The target was corrinoid adenosyltransferase from Candidatus Roizmanbacteria, possibly a single domain of it.

Target sequence: MSIYTRTGDDGTTTLFGGKRVLKSDSQVEAYGSIDELSSVLGMVISTSNKNGKVLIFGIIQKDLYLIMSFLAGAKIHLSVINDHIKLFEQEIDRITLGLPKLKRFILPRGGVVATFLHFSRTVCRRSERVVVFYAQKSTLLKNPNVLLIVKYLNRLSDFLFILARQSSNEHEVVV

Starting minibinder: DYDLEAFLKPTSPKPLLEVLEVGVEEEEPNMKHVKMVAKYIKKKGKDDKDIMKQRKDLLKRLQ

Structure prediction before any mutation:
């Protein structure tokens, strides 16, 4: 069976359960942004294949798949991502203790791995905004799973920032 | 550089099983990492038969 079906050539796509919507719909934008984030993390994984952090990114990509599925309308449990938020917080705290204190903003450079991590961070932050926008339009801002997804993306962006700082292979340029 | 062992040491066995699953599912598993994760699961979960069964089942995927 071919990977193309032509059913989306009219600018529509199918949500979980068969409902068709425009590809510009805020729900489609929300899970599409999570898909993009997972893809950018794939670049971090490819450039870090000997480093143990690839195992953590594997867990993150599995979490993003669950988040994507939920945003597309699947009935799934997201409780596991709450445990992973706690792991991110522990790792952020541990790694921060070994880094110079920041007094100023830094520029997003420092080698291939650090720059992909900074890029992933900014995509993650945009994904959070897109999810919040969808939730606002759909009156889902009080939904526990949506709140958990927003918390996850917010903390993940913090984690990606700290990993980018740790992975920098040169003096961080401050502004 | 990321310190995998510093991550594994304080982490409870259930998340470590998730980490092990990622490691064994890699197209080219890093055996240094896989063995390190498996070591910490055993160290922390040796008295839990379900944890040890899951660890064993995951490691069998490498055979």
């Amino acid at each position: 069976m071919s990977i193309y079906t032509r059913t989306g050539d009219d600018g529509t796509t199918t949500l979980f359960g068969g409902k068709r919507v425009l590809k510009s719909d805020s729900q489609v934008e929300a899970y599409g942004s999570i898909d993009e984030l997972s893809s950018v993390l794939g670049m971090v994984i490819s450039t870090s294949n000997k480093n143990g952090k690839v195992l953590i990114f594997g867990i993150i990509q599995k979490d993003l798949y669950l988040i994507m599925s939920f945003l597309a309308g699947a009935k799934i449990h997201l409780s596991v991502i709450n445990d992973h938020i706690k792991l991110f917080e522990q790792e952020i705290d541990r790694i921060t203790l070994g880094l110079p204190k920041l007094k100023r903003f830094i520029l997003p450079r420092g080698g291939v791995v650090a720059t992909f991590l900074h890029f992933s961070r900014t995509v993650c932050r945009r994904s959070e905004r897109v999810v919040v926008f969808y939730a606002q339009k759909s009156t889902l801002l009080k939904n526990p799973n949506v709140l958990l997804i927003v918390k996850y993306l917010n903390r993940l962006s913090d984690f990606l920032f700290i990993l980018a700082r740790q992975s920098s292979n040169e003096h961080e340029v401050v502004v | 550089d990321y310190d995998l062992e510093a991550f594994l040491k304080p982490t409870s066995p259930k998340p470590l099983l998730e980490v092990l699953e990622v490691g064994v599912e890699e197209e080219e598993p890093n055996m240094k990492h896989v063995k390190m994760v498996a070591k910490y699961i055993k160290k922390k979960g040796k008295d839990d038969k379900d944890i040890m069964k899951q660890r064993k089942d995951l490691l069998k995927r490498l055979q």

Every structure and binding outcome described here was computed rather than measured.

## Step 1: A6Y

The first swap put tyrosine in place of Ala6, which sat in the binder's first helix against the target's Arg94. It was predicted to weaken binding greatly. No reliable pose emerged, perhaps because a bulky ring could not fit where a methyl group had been.

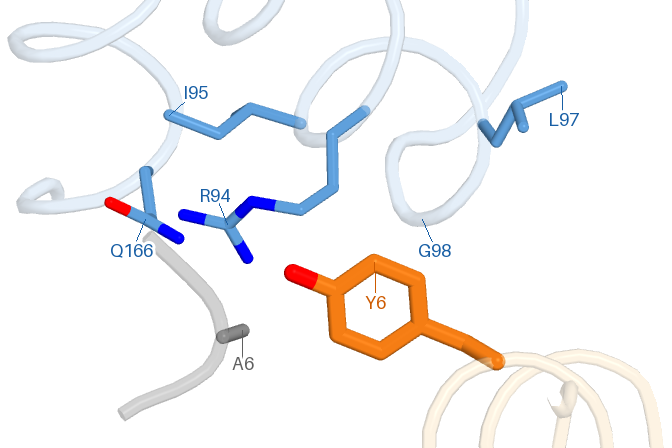
A6Y overlaid on the parent's pose, with the old side chain gray, the new one orange and target residues, including Arg94 and Ile95, blue. Dashes in these pictures mark polar contacts in a single prediction; the text goes by what most predictions agree on, which may be fewer bonds.

## Step 2: H33D

His33, in the binder's third helix, rested on the target's Asn51 and was changed to aspartate. The result was a large predicted loss. The binder could not be placed with confidence, and a short, charged side chain may have been a poor substitute for the ring.

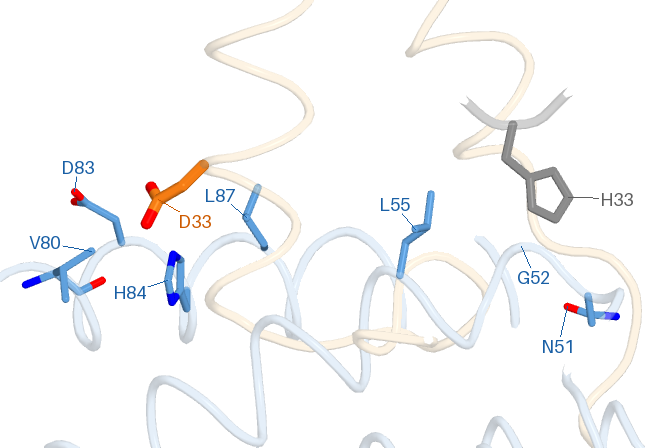
H33D overlaid on the parent's pose, with target residues including Asn51 and Gly52.

## Step 3: F7G

Glycine replaced the first helix's Phe7, which touched the target's Ile56, Leu87 and Glu91. This variant was expected to be a much weaker binder. Its pose was uncertain, but glycine probably left a hydrophobic gap and may have loosened the helix.

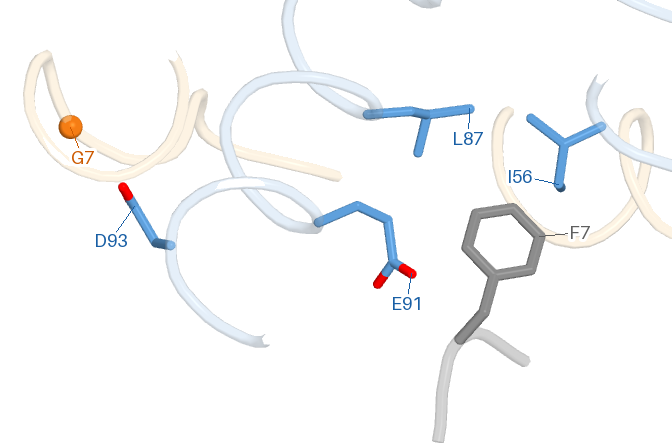
F7G overlaid near the target's Ile56, Leu87 and Glu91.

## Step 4: Y2F

Tyr2, in the binder's opening loop, lay against the target's Gly52, Lys53, Ile56, Ile95 and Leu163 and hydrogen-bonded to Glu91. Swapping it for phenylalanine was predicted to diminish binding sharply. No convincing complex formed. Only the hydroxyl had been removed, suggesting that the bond to Glu91 mattered.

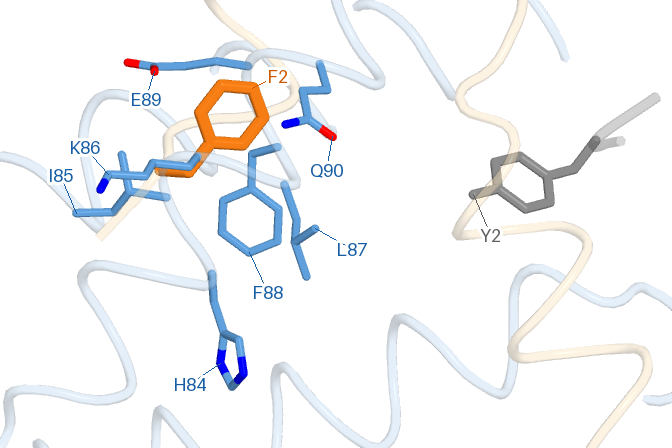
Y2F overlaid on the parent's pose, with target residues His84 through Gln90.

## Step 5: Y2W

The same Tyr2, with its packing and its bond to the target's Glu91, next became tryptophan. This swap was predicted to boost binding, and it entered the parent sequence.

Trp2 kept the Glu91 bond and most of the packing, traded the target's Ile95 for Asn51, and added a backbone hydrogen bond to Gln166. Elsewhere, the binder's Pro15, Glu18 and Glu26 picked up the target's Leu87, Ile59 and Val54, respectively, while binder Leu4 lost touch with Gly52. The indole likely suited this site by combining a broad surface with a hydrogen-bond donor.

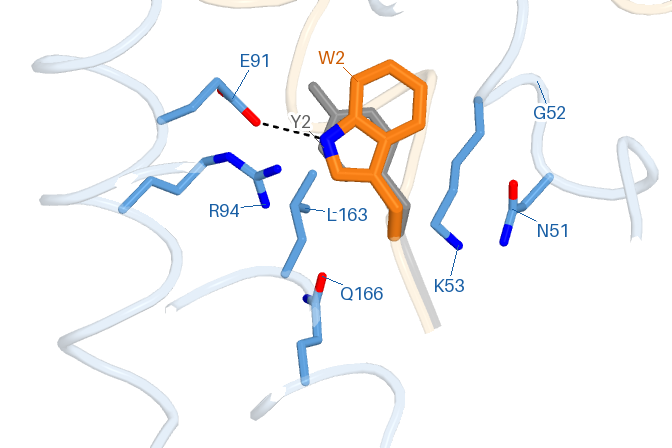
Y2W among target residues including Asn51, Glu91, Leu163 and Gln166.

## Step 6: F7H

Phe7, now touching the target's Ile56 and Glu91, was exchanged for histidine. The swap was predicted to be strongly deleterious and left no dependable pose. Together with the glycine result, this suggested a need for a large, nonpolar side chain.

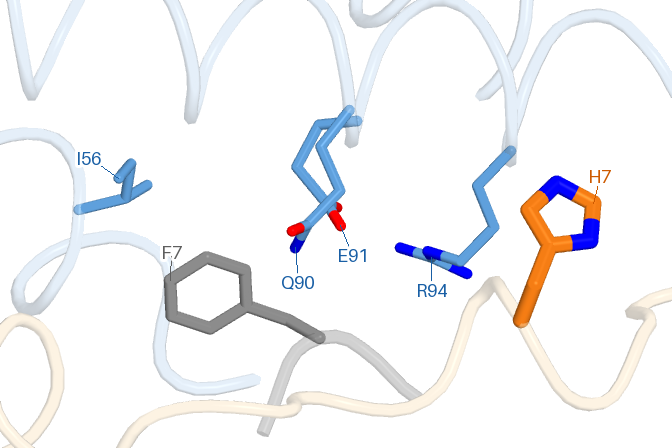
F7H overlaid near the target's Ile56, Gln90, Glu91 and Arg94.

## Step 7: W2H

Histidine was also tried in place of Trp2, which lay against the target's Ile56 and Leu163, among others, and bonded to Glu91 and Gln166. A large predicted loss followed.

His2 made no lasting contact. The binder's Asp3 instead formed salt bridges with the target's Lys53 and Arg94, while binder residues Leu4, Ala6 and Pro10 came away from Leu55, Arg94 and Gln90. Histidine can donate a hydrogen bond, but was probably too small to fill the site and reach Glu91.

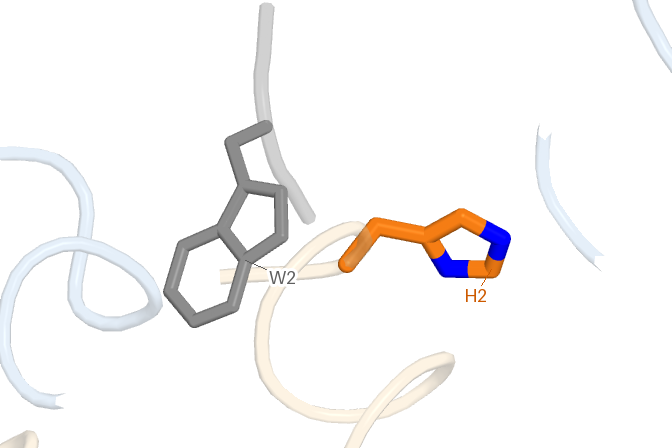
W2H with the old binder laid onto the new pose and no target residue near enough to draw.

## Step 8: E18L

In the binder's second helix, Glu18 touched the target's Ile59 and His84 and hydrogen-bonded to the latter. Leucine here was predicted to weaken binding severely. The complex was poorly defined, plausibly because leucine could not replace that bond.

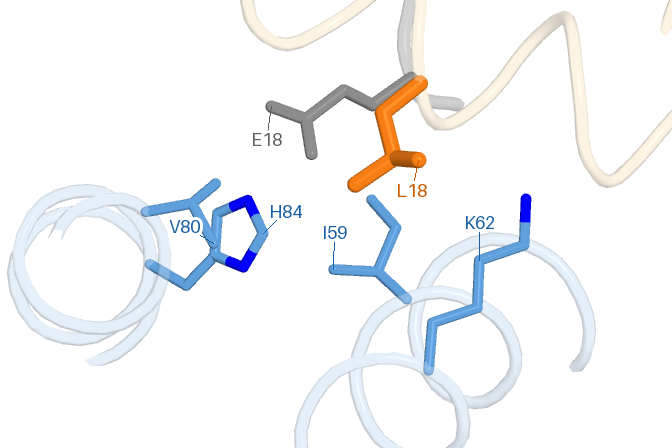
E18L overlaid near the target's Ile59, Lys62, Val80 and His84.

## Step 9: V22I

One turn along, Val22 nestled against the target's Leu55, Gly58 and Ile59. With isoleucine there, the design was expected to be a far weaker binder. No trustworthy pose was found, hinting that the close fit over Gly58 left no room for an extra carbon.

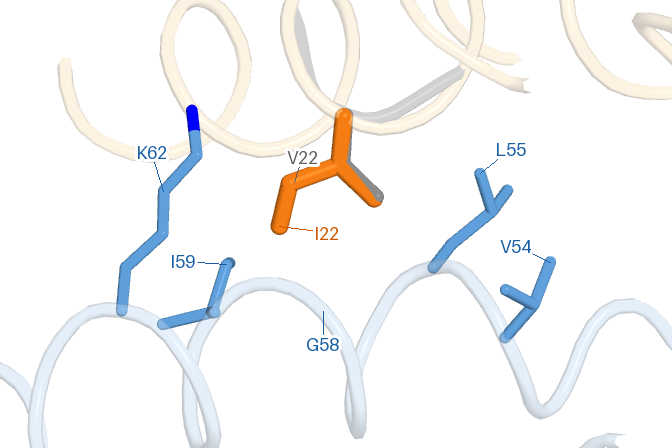
V22I overlaid near target residues including Leu55, Gly58 and Ile59.

## Step 10: E26Q

Glu26, in a binder loop, leaned on the target's Val54 and was swapped for glutamine. The change was predicted to be beneficial and joined Trp2 in the parent sequence. Gln26 only grazed Val54, so the contacts did not explain the gain, though shedding a charge beside a hydrophobic residue may have helped.

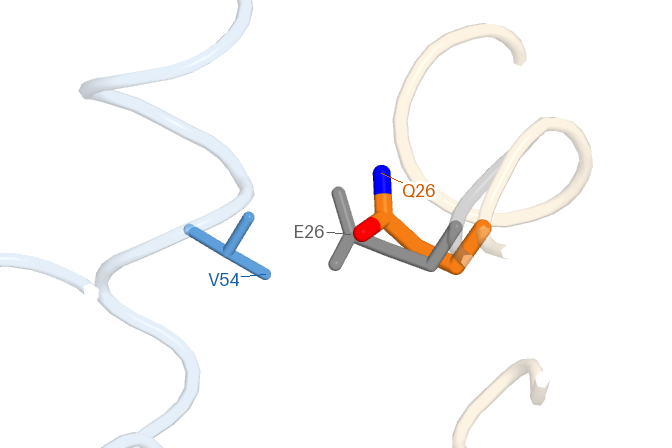
E26Q beside the target's Val54.

## Step 11: E18A

Glu18, still touching the target's Ile59 and bonded to His84, was trimmed to alanine. This was predicted to diminish binding greatly. The binder found no clear placement, and a methyl group presumably offered neither the reach nor the polar tip of glutamate.

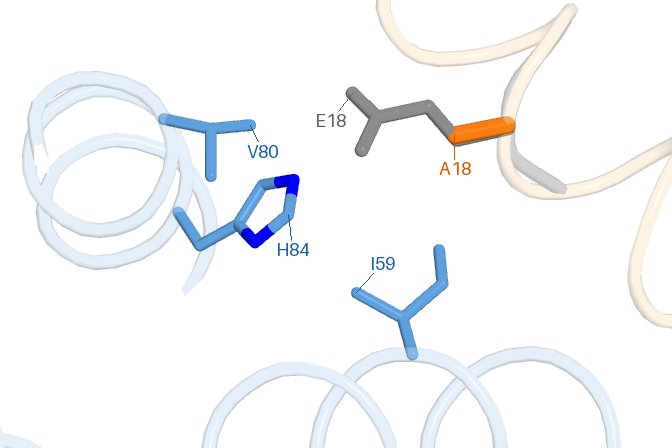
E18A overlaid near the target's Ile59, Val80 and His84.

## Step 12: H33Y

Tyrosine replaced His33, which by now touched both Asn51 and Gly52 of the target. The predicted loss was large, and the pose was unreliable. Since aspartate had also fared badly, histidine's particular size and polarity seemed to suit this target loop.

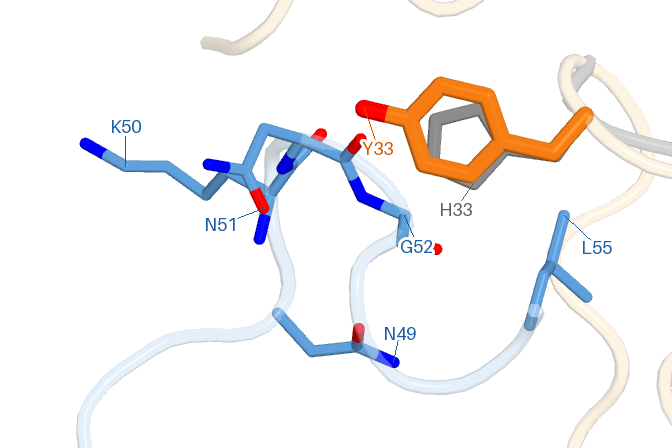
H33Y overlaid near target residues including Lys50, Asn51 and Gly52.

## Step 13: A6F

Ala6, still against the target's Arg94, became phenylalanine. The swap was predicted to be highly deleterious, with no credible pose. Aromatic rings can stack on arginine, but both tried here fared poorly, pointing to a shortage of space.

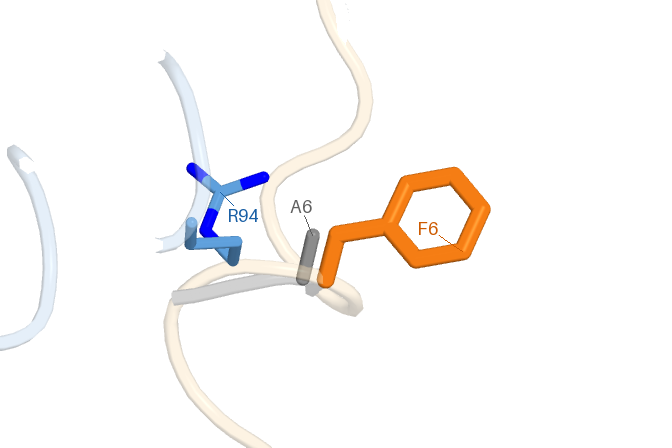
A6F overlaid beside the target's Arg94.

## Step 14: E18I

This step put isoleucine at Glu18, the partner of the target's Ile59 and His84. The variant was expected to be a much weaker binder, and its placement was unresolved. Like leucine and alanine, isoleucine has no side-chain group to hydrogen-bond with His84, the likeliest common cause.

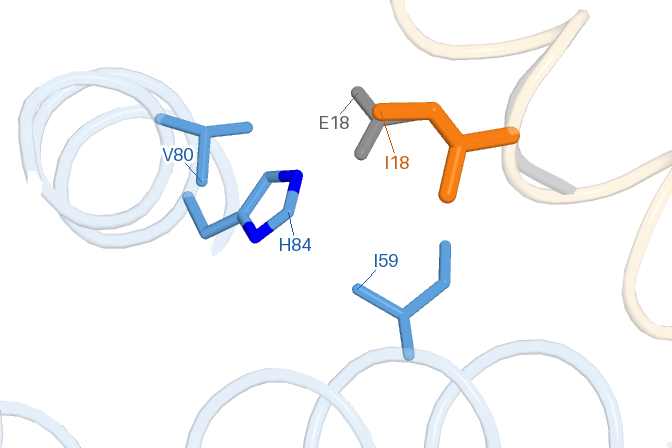
E18I overlaid near the target's Ile59, Val80 and His84.

## Step 15: L4H

Leu4, in the first helix, met the target's Leu55 and was changed to histidine. This was predicted to weaken binding markedly. No firm pose emerged, possibly because a polar ring spoiled the hydrophobic pairing of the leucines.

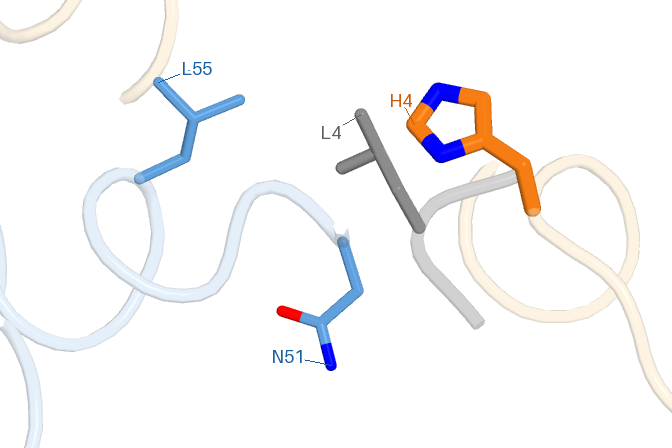
L4H overlaid near the target's Asn51 and Leu55.

## Step 16: W2Y

In the parent sequence, Trp2 now touched the target's Gly52, Lys53, Ile56 and Leu163 and bonded to Glu91. Restoring tyrosine, with binder Gln26 in place, gave a predicted loss. Tyr2 kept all those contacts and added the target's Ile95, so the contacts alone did not account for it. The larger indole may simply have filled the site better.

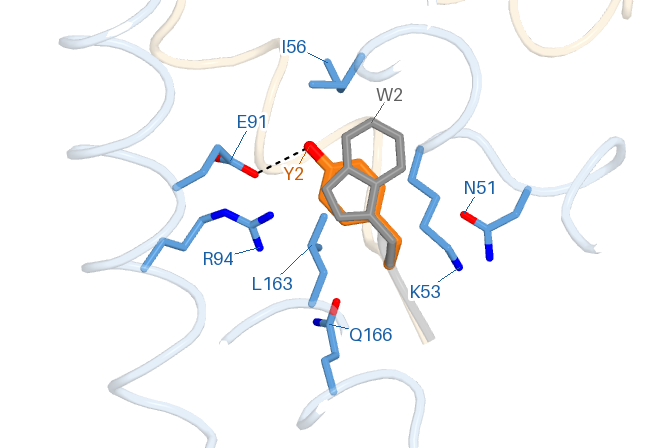
W2Y among target residues including Lys53, Ile56, Glu91 and Leu163.

## Step 17: P15Y

Pro15, in the second helix, sat on the target's Leu87 and was replaced by tyrosine. The swap was predicted to diminish binding. Tyr15 still touched Leu87 and also reached the target's Asp83, so lost contacts were not the evident cause. Proline's rigidity may have helped position the helix.

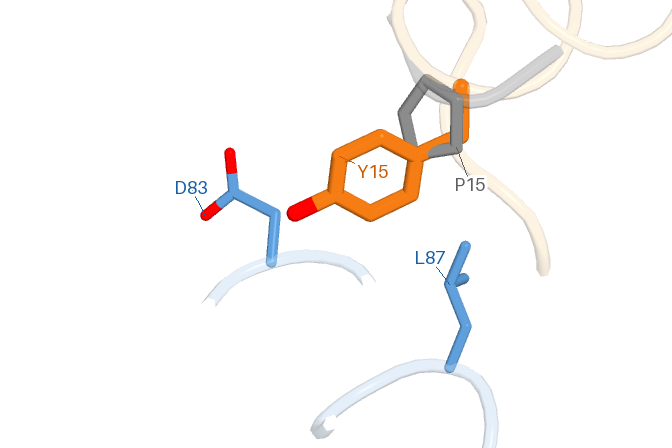
P15Y beside the target's Asp83 and Leu87.

## What this target wants

The best design carried Y2W and E26Q and was expected to be a far stronger binder than the starting one, with a confidently predicted interface.

Final sequence: DWDLEAFLKPTSPKPLLEVLEVGVEQEEPNMKHVKMVAKYIKKKGKDDKDIMKQRKDLLKRLQ

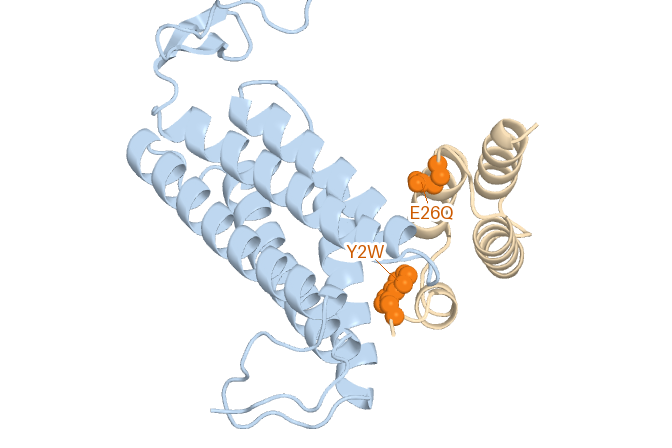
The whole final complex, with the target pale blue, the binder pale orange and the Y2W and E26Q side chains as orange spheres.

The predictions favored a large aromatic hydrogen-bond donor at binder position 2, lying against the target's Gly52, Lys53, Ile56 and Leu163 and bonding to Glu91. Tryptophan did best, followed by tyrosine. In the first helix, they favored hydrophobic Leu4 and Phe7 against the target's Leu55 and Ile56, and a small Ala6 beside its Arg94.

Further along the binder, the preferred residues were Pro15 on the target's Leu87, Glu18 bonded to its His84, a compact Val22 over its Gly58, neutral Gln26 near its Val54, and His33 against its Asn51 and Gly52. The modelled interface also had binder Val19 on the target's Leu55 and Ile59, binder Pro10 and Thr11 at its Gln90, and salt bridges from binder Glu21 and Glu25 to its Lys62, though no swap tested these.

The predictions argued against adding bulk at binder positions 6 and 22, putting polar rings at 4 and 7, stripping the side chain from 7, or giving up the hydrogen bonds to the target's Glu91 and His84.